# Replacements in a minibinder for N-alpha-acetyltransferase 40

The target is N-alpha-acetyltransferase 40: MKRDWRFRPATEADLEFARTLTRRNMMAYYCQYDLLWQEEAFDVAWAGRQNALLCEGQQILGFVSFSRDARALYIRELQLVEVGRGQGLGSWLIVQARDIAFREGRPEVRLTVFKSNPARRLYERMGLAVVGEDECFFRMSVGALRAGSGNV

The starting binder: LQEAIANSEKDPELFRKELYKFVFGLSEDDRQRLRRILQAYRREGDEAKFRRELTALFRENGVDIVPYVEEVGKALIAARPMLER

Every structure and binding outcome described here is predicted by computation rather than measured.

## Round 1: tyrosine 20 to phenylalanine, glutamate 28 to arginine

Q: Binder Tyr20 lies against target Glu40, Ala41 and Val44, while binder Glu28 touches target Tyr74 and pairs with Arg76. What happens when one loses its hydroxyl and the other reverses charge?

A: The modelled interface deteriorates sharply, leaving no reliable placement. Repulsion from target Arg76 is plausible, but the hydroxyl may also matter.

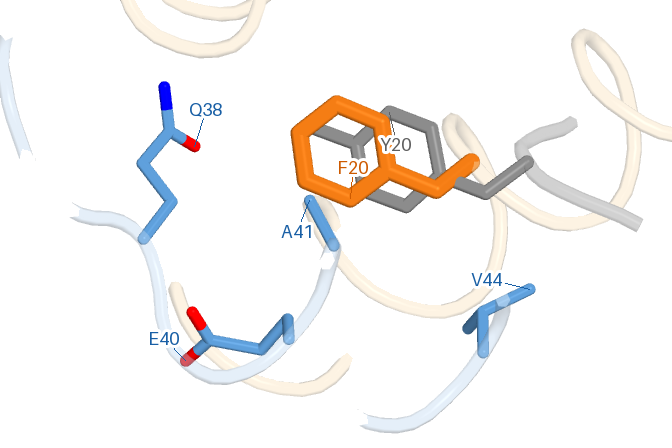
Tyrosine 20 to phenylalanine (old side chain gray, new orange), with target Gln38, Glu40, Ala41 and Val44 in blue. Throughout, dashed lines are the polar contacts of just the one model drawn; the text follows the consensus of the predictions, so the two can differ.

## Round 2: arginine 16 to leucine, arginine 31 to glutamate

Q: Binder Arg16 forms a salt bridge with target Glu40, and binder Arg31 sits near the like-charged target Arg76. How does replacing both fare?

A: The modelled interface deteriorates greatly, and the binder's position becomes uncertain. Losing the bridge may outweigh any relief from repulsion.

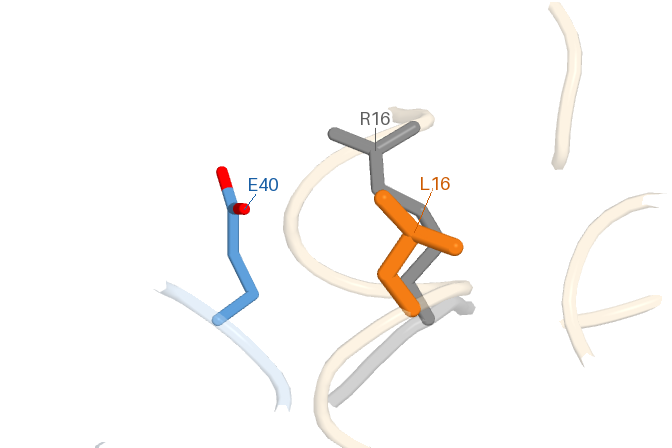
Arginine 16 to leucine, with target Glu40.

## Round 3: phenylalanine 24 to leucine, aspartate 29 to glutamate

Q: Binder Phe24 covers target Ala41, Val44 and Ala45, whereas binder Asp29 has no consistent partner. What do these replacements do?

A: The modelled interface deteriorates. Leucine keeps target Val44 and Ala45 but misses Ala41, perhaps covering this hydrophobic patch less well.

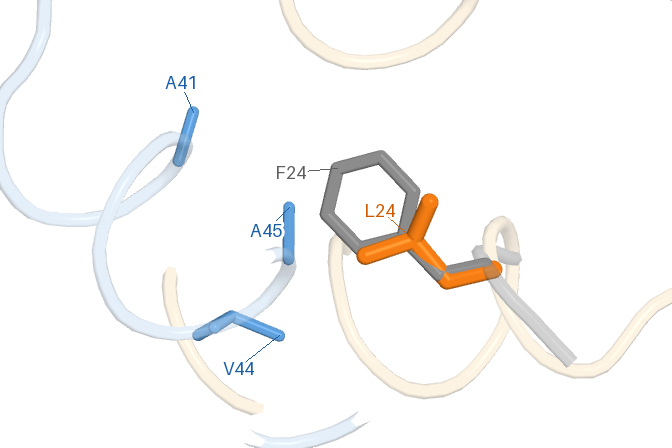
Phenylalanine 24 to leucine, with target Ala41, Val44 and Ala45.

## Round 4: phenylalanine 24 to valine, glutamate 28 to isoleucine

Q: Binder Phe24 rests on that helical patch, and binder Glu28 bridges to target Arg76. What if both become branched hydrophobic residues?

A: The modelled interface deteriorates severely, with no dependable arrangement. Reduced packing and the missing charge could both contribute.

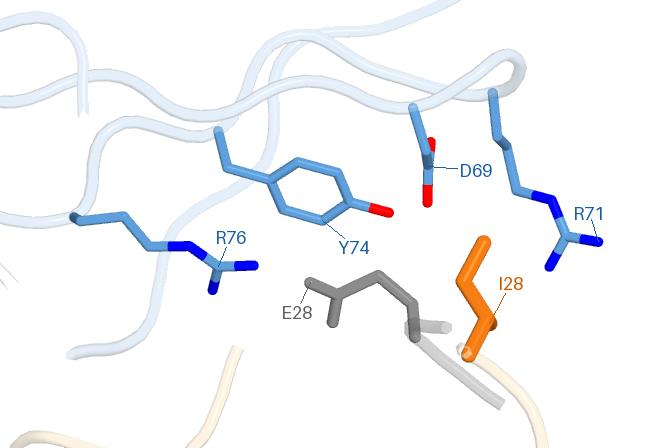
Glutamate 28 to isoleucine, with target Tyr74 and Arg76.

## Round 5: glutamate 28 to phenylalanine, methionine 82 to arginine

Q: Binder Glu28 pairs with target Arg76, while Met82, in the binder's last helix, contacts target Ala41 and Phe42. What follows from removing one charge and adding another?

A: Again the modelled interface deteriorates sharply, and contacts cannot be assigned. Either the broken bridge or a charge among nonpolar neighbours may be responsible.

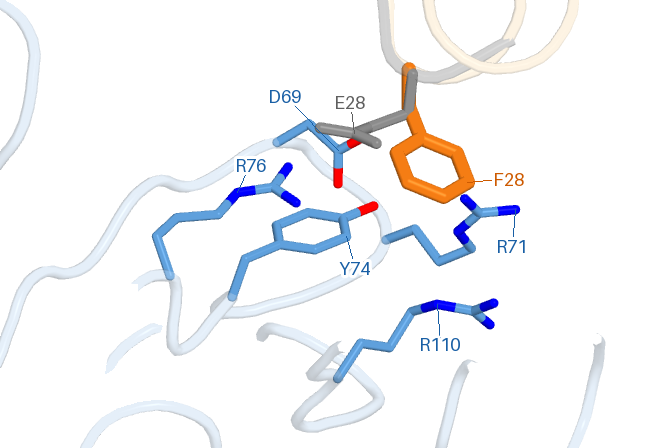
Glutamate 28 to phenylalanine, overlaid on the earlier pose, with target Tyr74 and Arg76.

## Round 6: arginine 80 to tyrosine, arginine 85 to histidine

Q: Binder Arg80 bridges to target Glu135. The binder's terminal Arg85 bridges to target Glu77 and contacts Arg76 and Phe137. How do rings fare here?

A: The modelled interface improves, and this variant succeeds the starting binder as the reference. Tyrosine settles against target Leu35. Histidine hydrogen-bonds to target Glu77 and makes a backbone hydrogen bond with target Arg49. Binder Met82 also gains target Trp37. Added packing may explain the result, though neither replacement is tested alone.

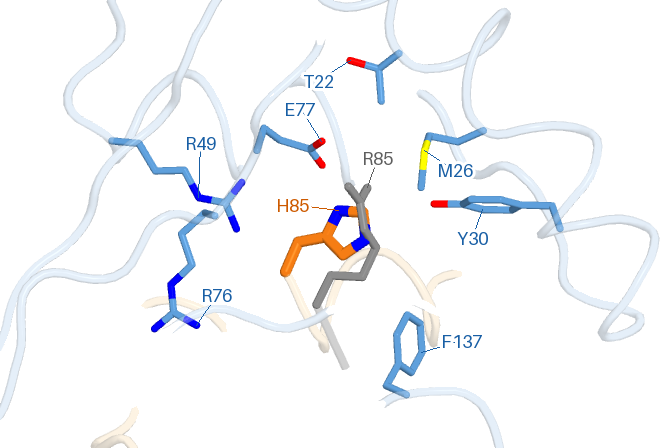
Arginine 85 to histidine, with target Arg49, Arg76, Glu77 and Phe137.

## Round 7: methionine 82 to arginine

Q: Binder Met82 now nestles among target Tyr30, Trp37, Ala41 and Phe42. What does arginine do by itself?

A: The modelled interface deteriorates. Arginine hydrogen-bonds to target Tyr30 and bridges to Glu77, but loses Phe42. This aromatic pocket apparently prefers a nonpolar occupant.

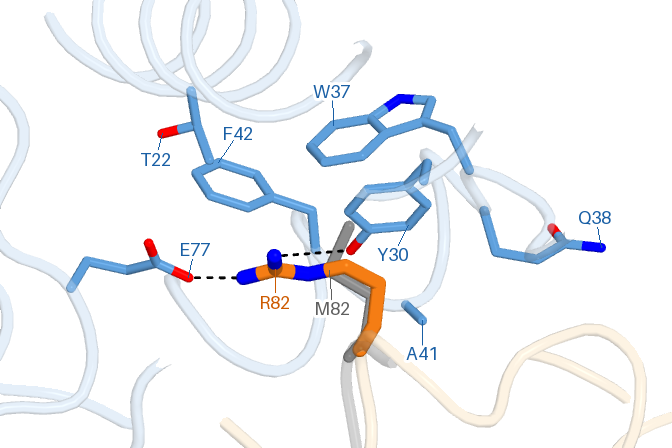
Methionine 82 to arginine, with target Tyr30, Trp37, Phe42 and Glu77.

## Round 8: lysine 17 to isoleucine, methionine 82 to valine

Q: Binder Lys17 grazes target Val44, and binder Met82 occupies the aromatic pocket. What comes of branching both side chains?

A: The modelled interface deteriorates greatly, with no trustworthy pose to show which replacement is responsible.

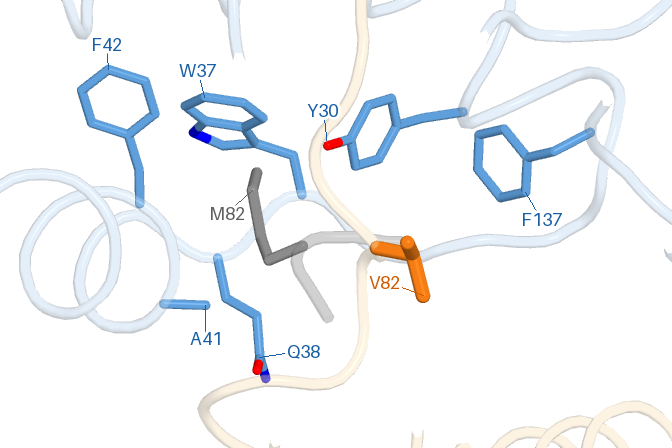
Methionine 82 to valine, with target Tyr30, Trp37 and Phe42.

## Round 9: glutamate 84 to phenylalanine

Q: Binder Glu84 touches target Phe137 near the like-charged Asp134. Does an uncharged ring change anything?

A: The modelled interface holds about steady, and the reference stays. The ring only brushes target Thr112, so lost packing may offset reduced repulsion.

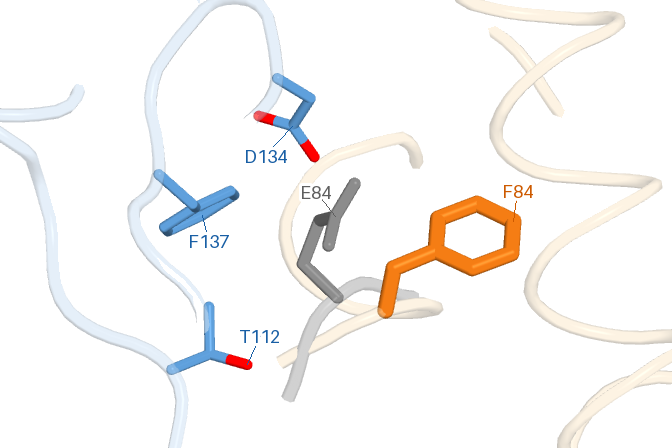
Glutamate 84 to phenylalanine, with target Thr112, Asp134 and Phe137.

## Round 10: aspartate 29 to tyrosine, histidine 85 to glutamate

Q: In the reference, binder Asp29 bridges to target Arg71, and binder His85 hydrogen-bonds to target Glu77. What results from replacing both?

A: The modelled interface deteriorates severely, and the binder cannot be placed reliably. Glutamate probably repels target Glu77, while tyrosine cannot keep the salt bridge.

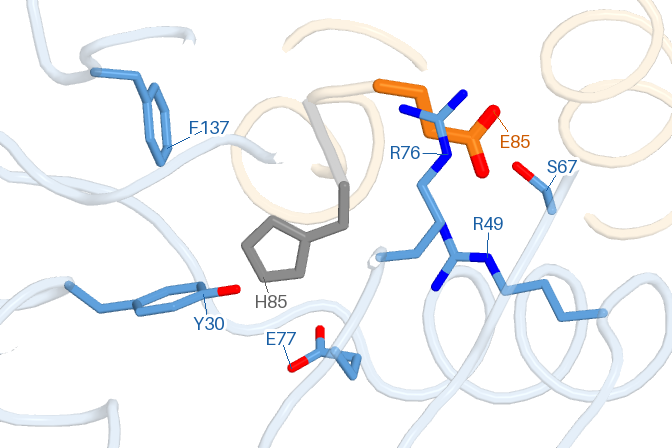
Histidine 85 to glutamate, overlaid on the earlier pose, with target Arg49 and Glu77.

## Round 11: lysine 49 to arginine, asparagine 61 to glutamine

Q: Lys49 and Asn61, in the binder's fourth helix, make no lasting target contact. Do conservative replacements there register?

A: The modelled interface improves, and both join the reference. Neither new residue engages the target steadily. Binder Arg42 gains a hydrogen bond to the backbone of target Asp34, but the contacts offer no clear explanation.

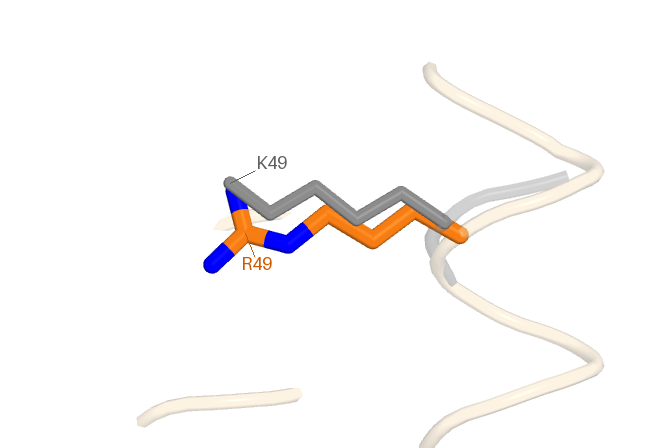
Binder lysine 49 to arginine, with no target residue close enough to draw.

## Round 12: glutamate 84 to phenylalanine

Q: Binder Glu84, still beside target Asp134 and Phe137, now makes a backbone hydrogen bond with target Thr112. How does phenylalanine fare in this setting?

A: The modelled interface is essentially unchanged, and the replacement is dropped. The ring again just skims target Thr112. Binder Arg35 gains a bridge to target Asp134, perhaps balanced by losses elsewhere.

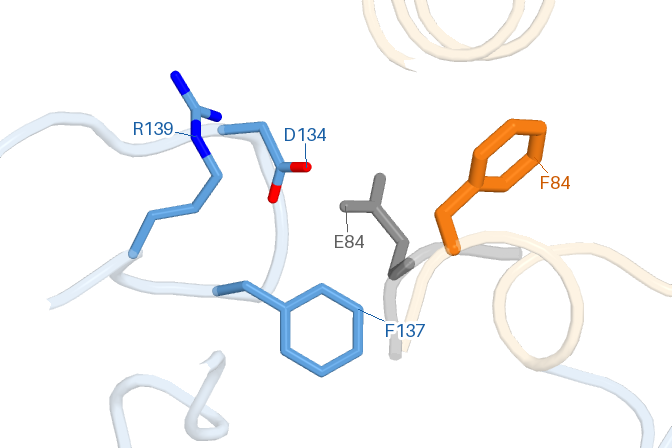
Glutamate 84 to phenylalanine, with target Asp134, Phe137 and Arg139.

## Round 13: arginine 16 to serine, lysine 21 to leucine

Q: Binder Arg16 pairs with target Glu40, and binder Lys21 leans on target Val44. What happens without these positive charges?

A: The modelled interface deteriorates sharply. Leucine retains target Val44, but serine scarcely reaches Glu40, making the lost bridge the likelier cause.

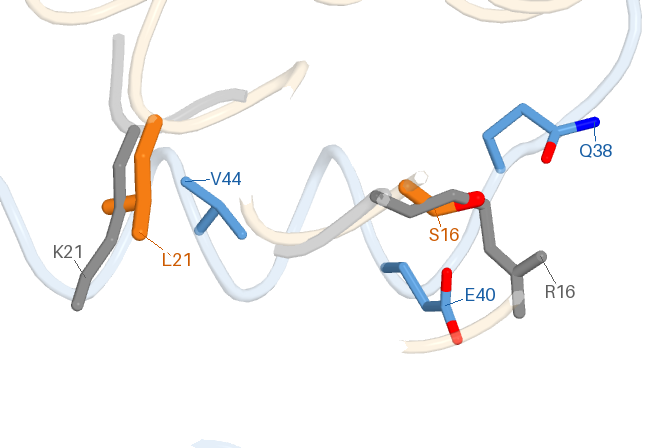
Arginine 16 to serine and lysine 21 to leucine, with target Gln38, Glu40 and Val44.

## Round 14: proline 81 to glycine

Q: Binder Pro81 presses against target Tyr30 and Leu35. What does removing its ring do?

A: The modelled interface improves, and glycine enters the reference. It only grazes target Tyr30, Leu35 and Phe137, while binder Gln39 gains a hydrogen bond to the backbone of target Glu135. Less bulk or greater flexibility may let the binder settle better.

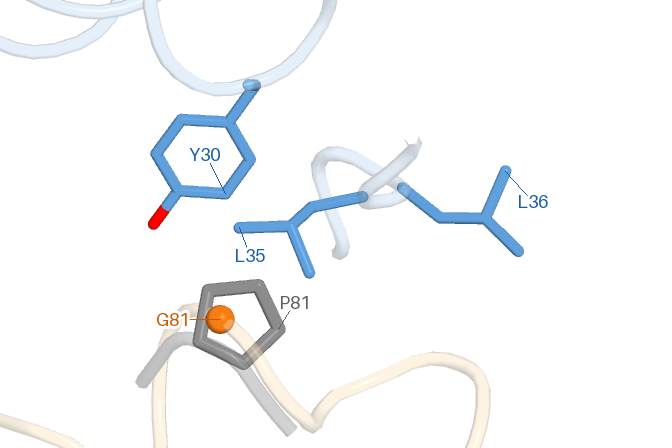
Proline 81 to glycine, with target Tyr30, Leu35 and Leu36.

## Round 15: arginine 16 to isoleucine

Q: Binder Arg16 offers target Glu40 both packing and an opposite charge. How does isoleucine compare?

A: The modelled interface deteriorates. Isoleucine still lies against target Glu40 but cannot form a salt bridge, suggesting that the charge matters.

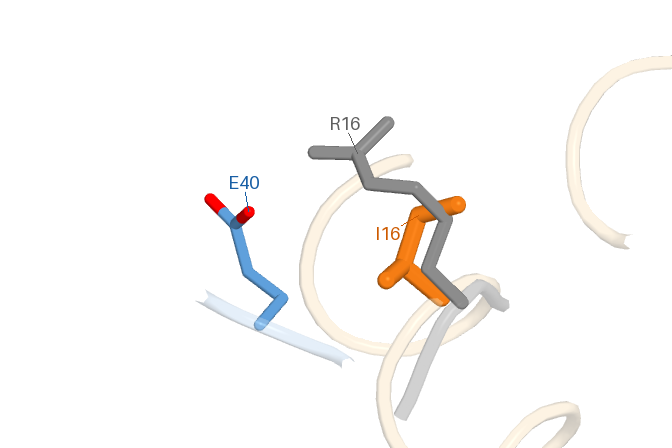
Arginine 16 to isoleucine, with target Glu40.

## Round 16: methionine 82 to valine, glutamate 84 to phenylalanine

Q: Binder Met82 fills the aromatic pocket, and binder Glu84 adjoins target Thr112, Asp134 and Phe137. What do these replacements do together?

A: The modelled interface improves, and both are kept. Valine preserves the pocket contacts and adds target Gln38, while phenylalanine lightly touches target Thr112 and Phe137. Binder Gln32 gains a hydrogen bond to target Arg139. Valine may fare differently than in round 8 because the binder now has Gly81 or retains Lys17, but its contribution is never isolated.

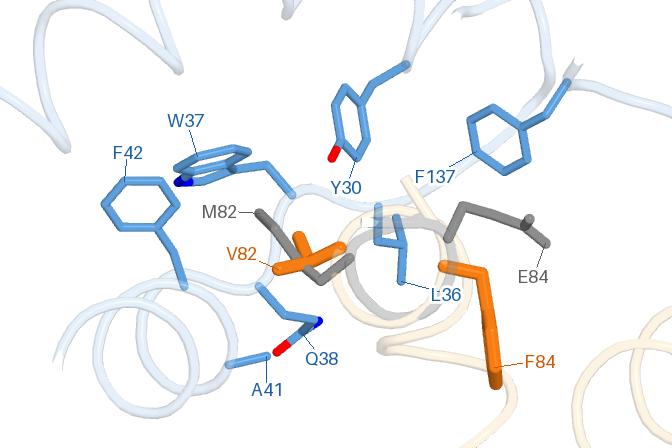
Methionine 82 to valine and glutamate 84 to phenylalanine, with target Tyr30, Trp37, Gln38, Phe42 and Phe137.

## What this target wants

The round 16 design is the best overall, with a confidently modelled interface far better than the starting one: LQEAIANSEKDPELFRKELYKFVFGLSEDDRQRLRRILQAYRREGDEARFRRELTALFREQGVDIVPYVEEVGKALIAAYGVLFH

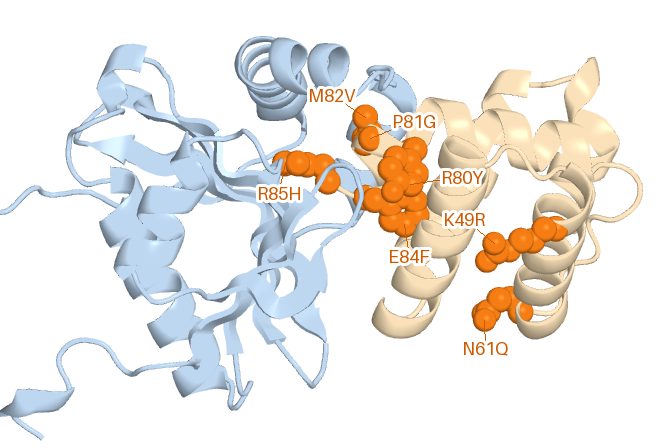
The whole final complex, with the target pale blue, the binder pale orange and side chains differing from the start as orange spheres.

Along the binder's second helix, the predictions favor a positive Arg16 opposite target Glu40, with aromatic Tyr20 and Phe24 around target Val44. In its third helix, they favor an acidic Glu28 facing target Arg76. The evidence for positions 20, 24 and 28 comes only from paired replacements.

Near the binder's end, they favor a small Gly81 and a nonpolar residue at 82 among target Tyr30, Trp37 and Phe42. As a pair, they also favor aromatic binder Tyr80 against target Leu35 and hydrogen-bonding binder His85 at target Glu77. Position 84 accepts glutamate or phenylalanine.

The predictions argue against uncharged residues at binder position 16 and arginine at 82. Less certainly, they disfavor shrinking 24, removing the acid at 28 or placing one at 85.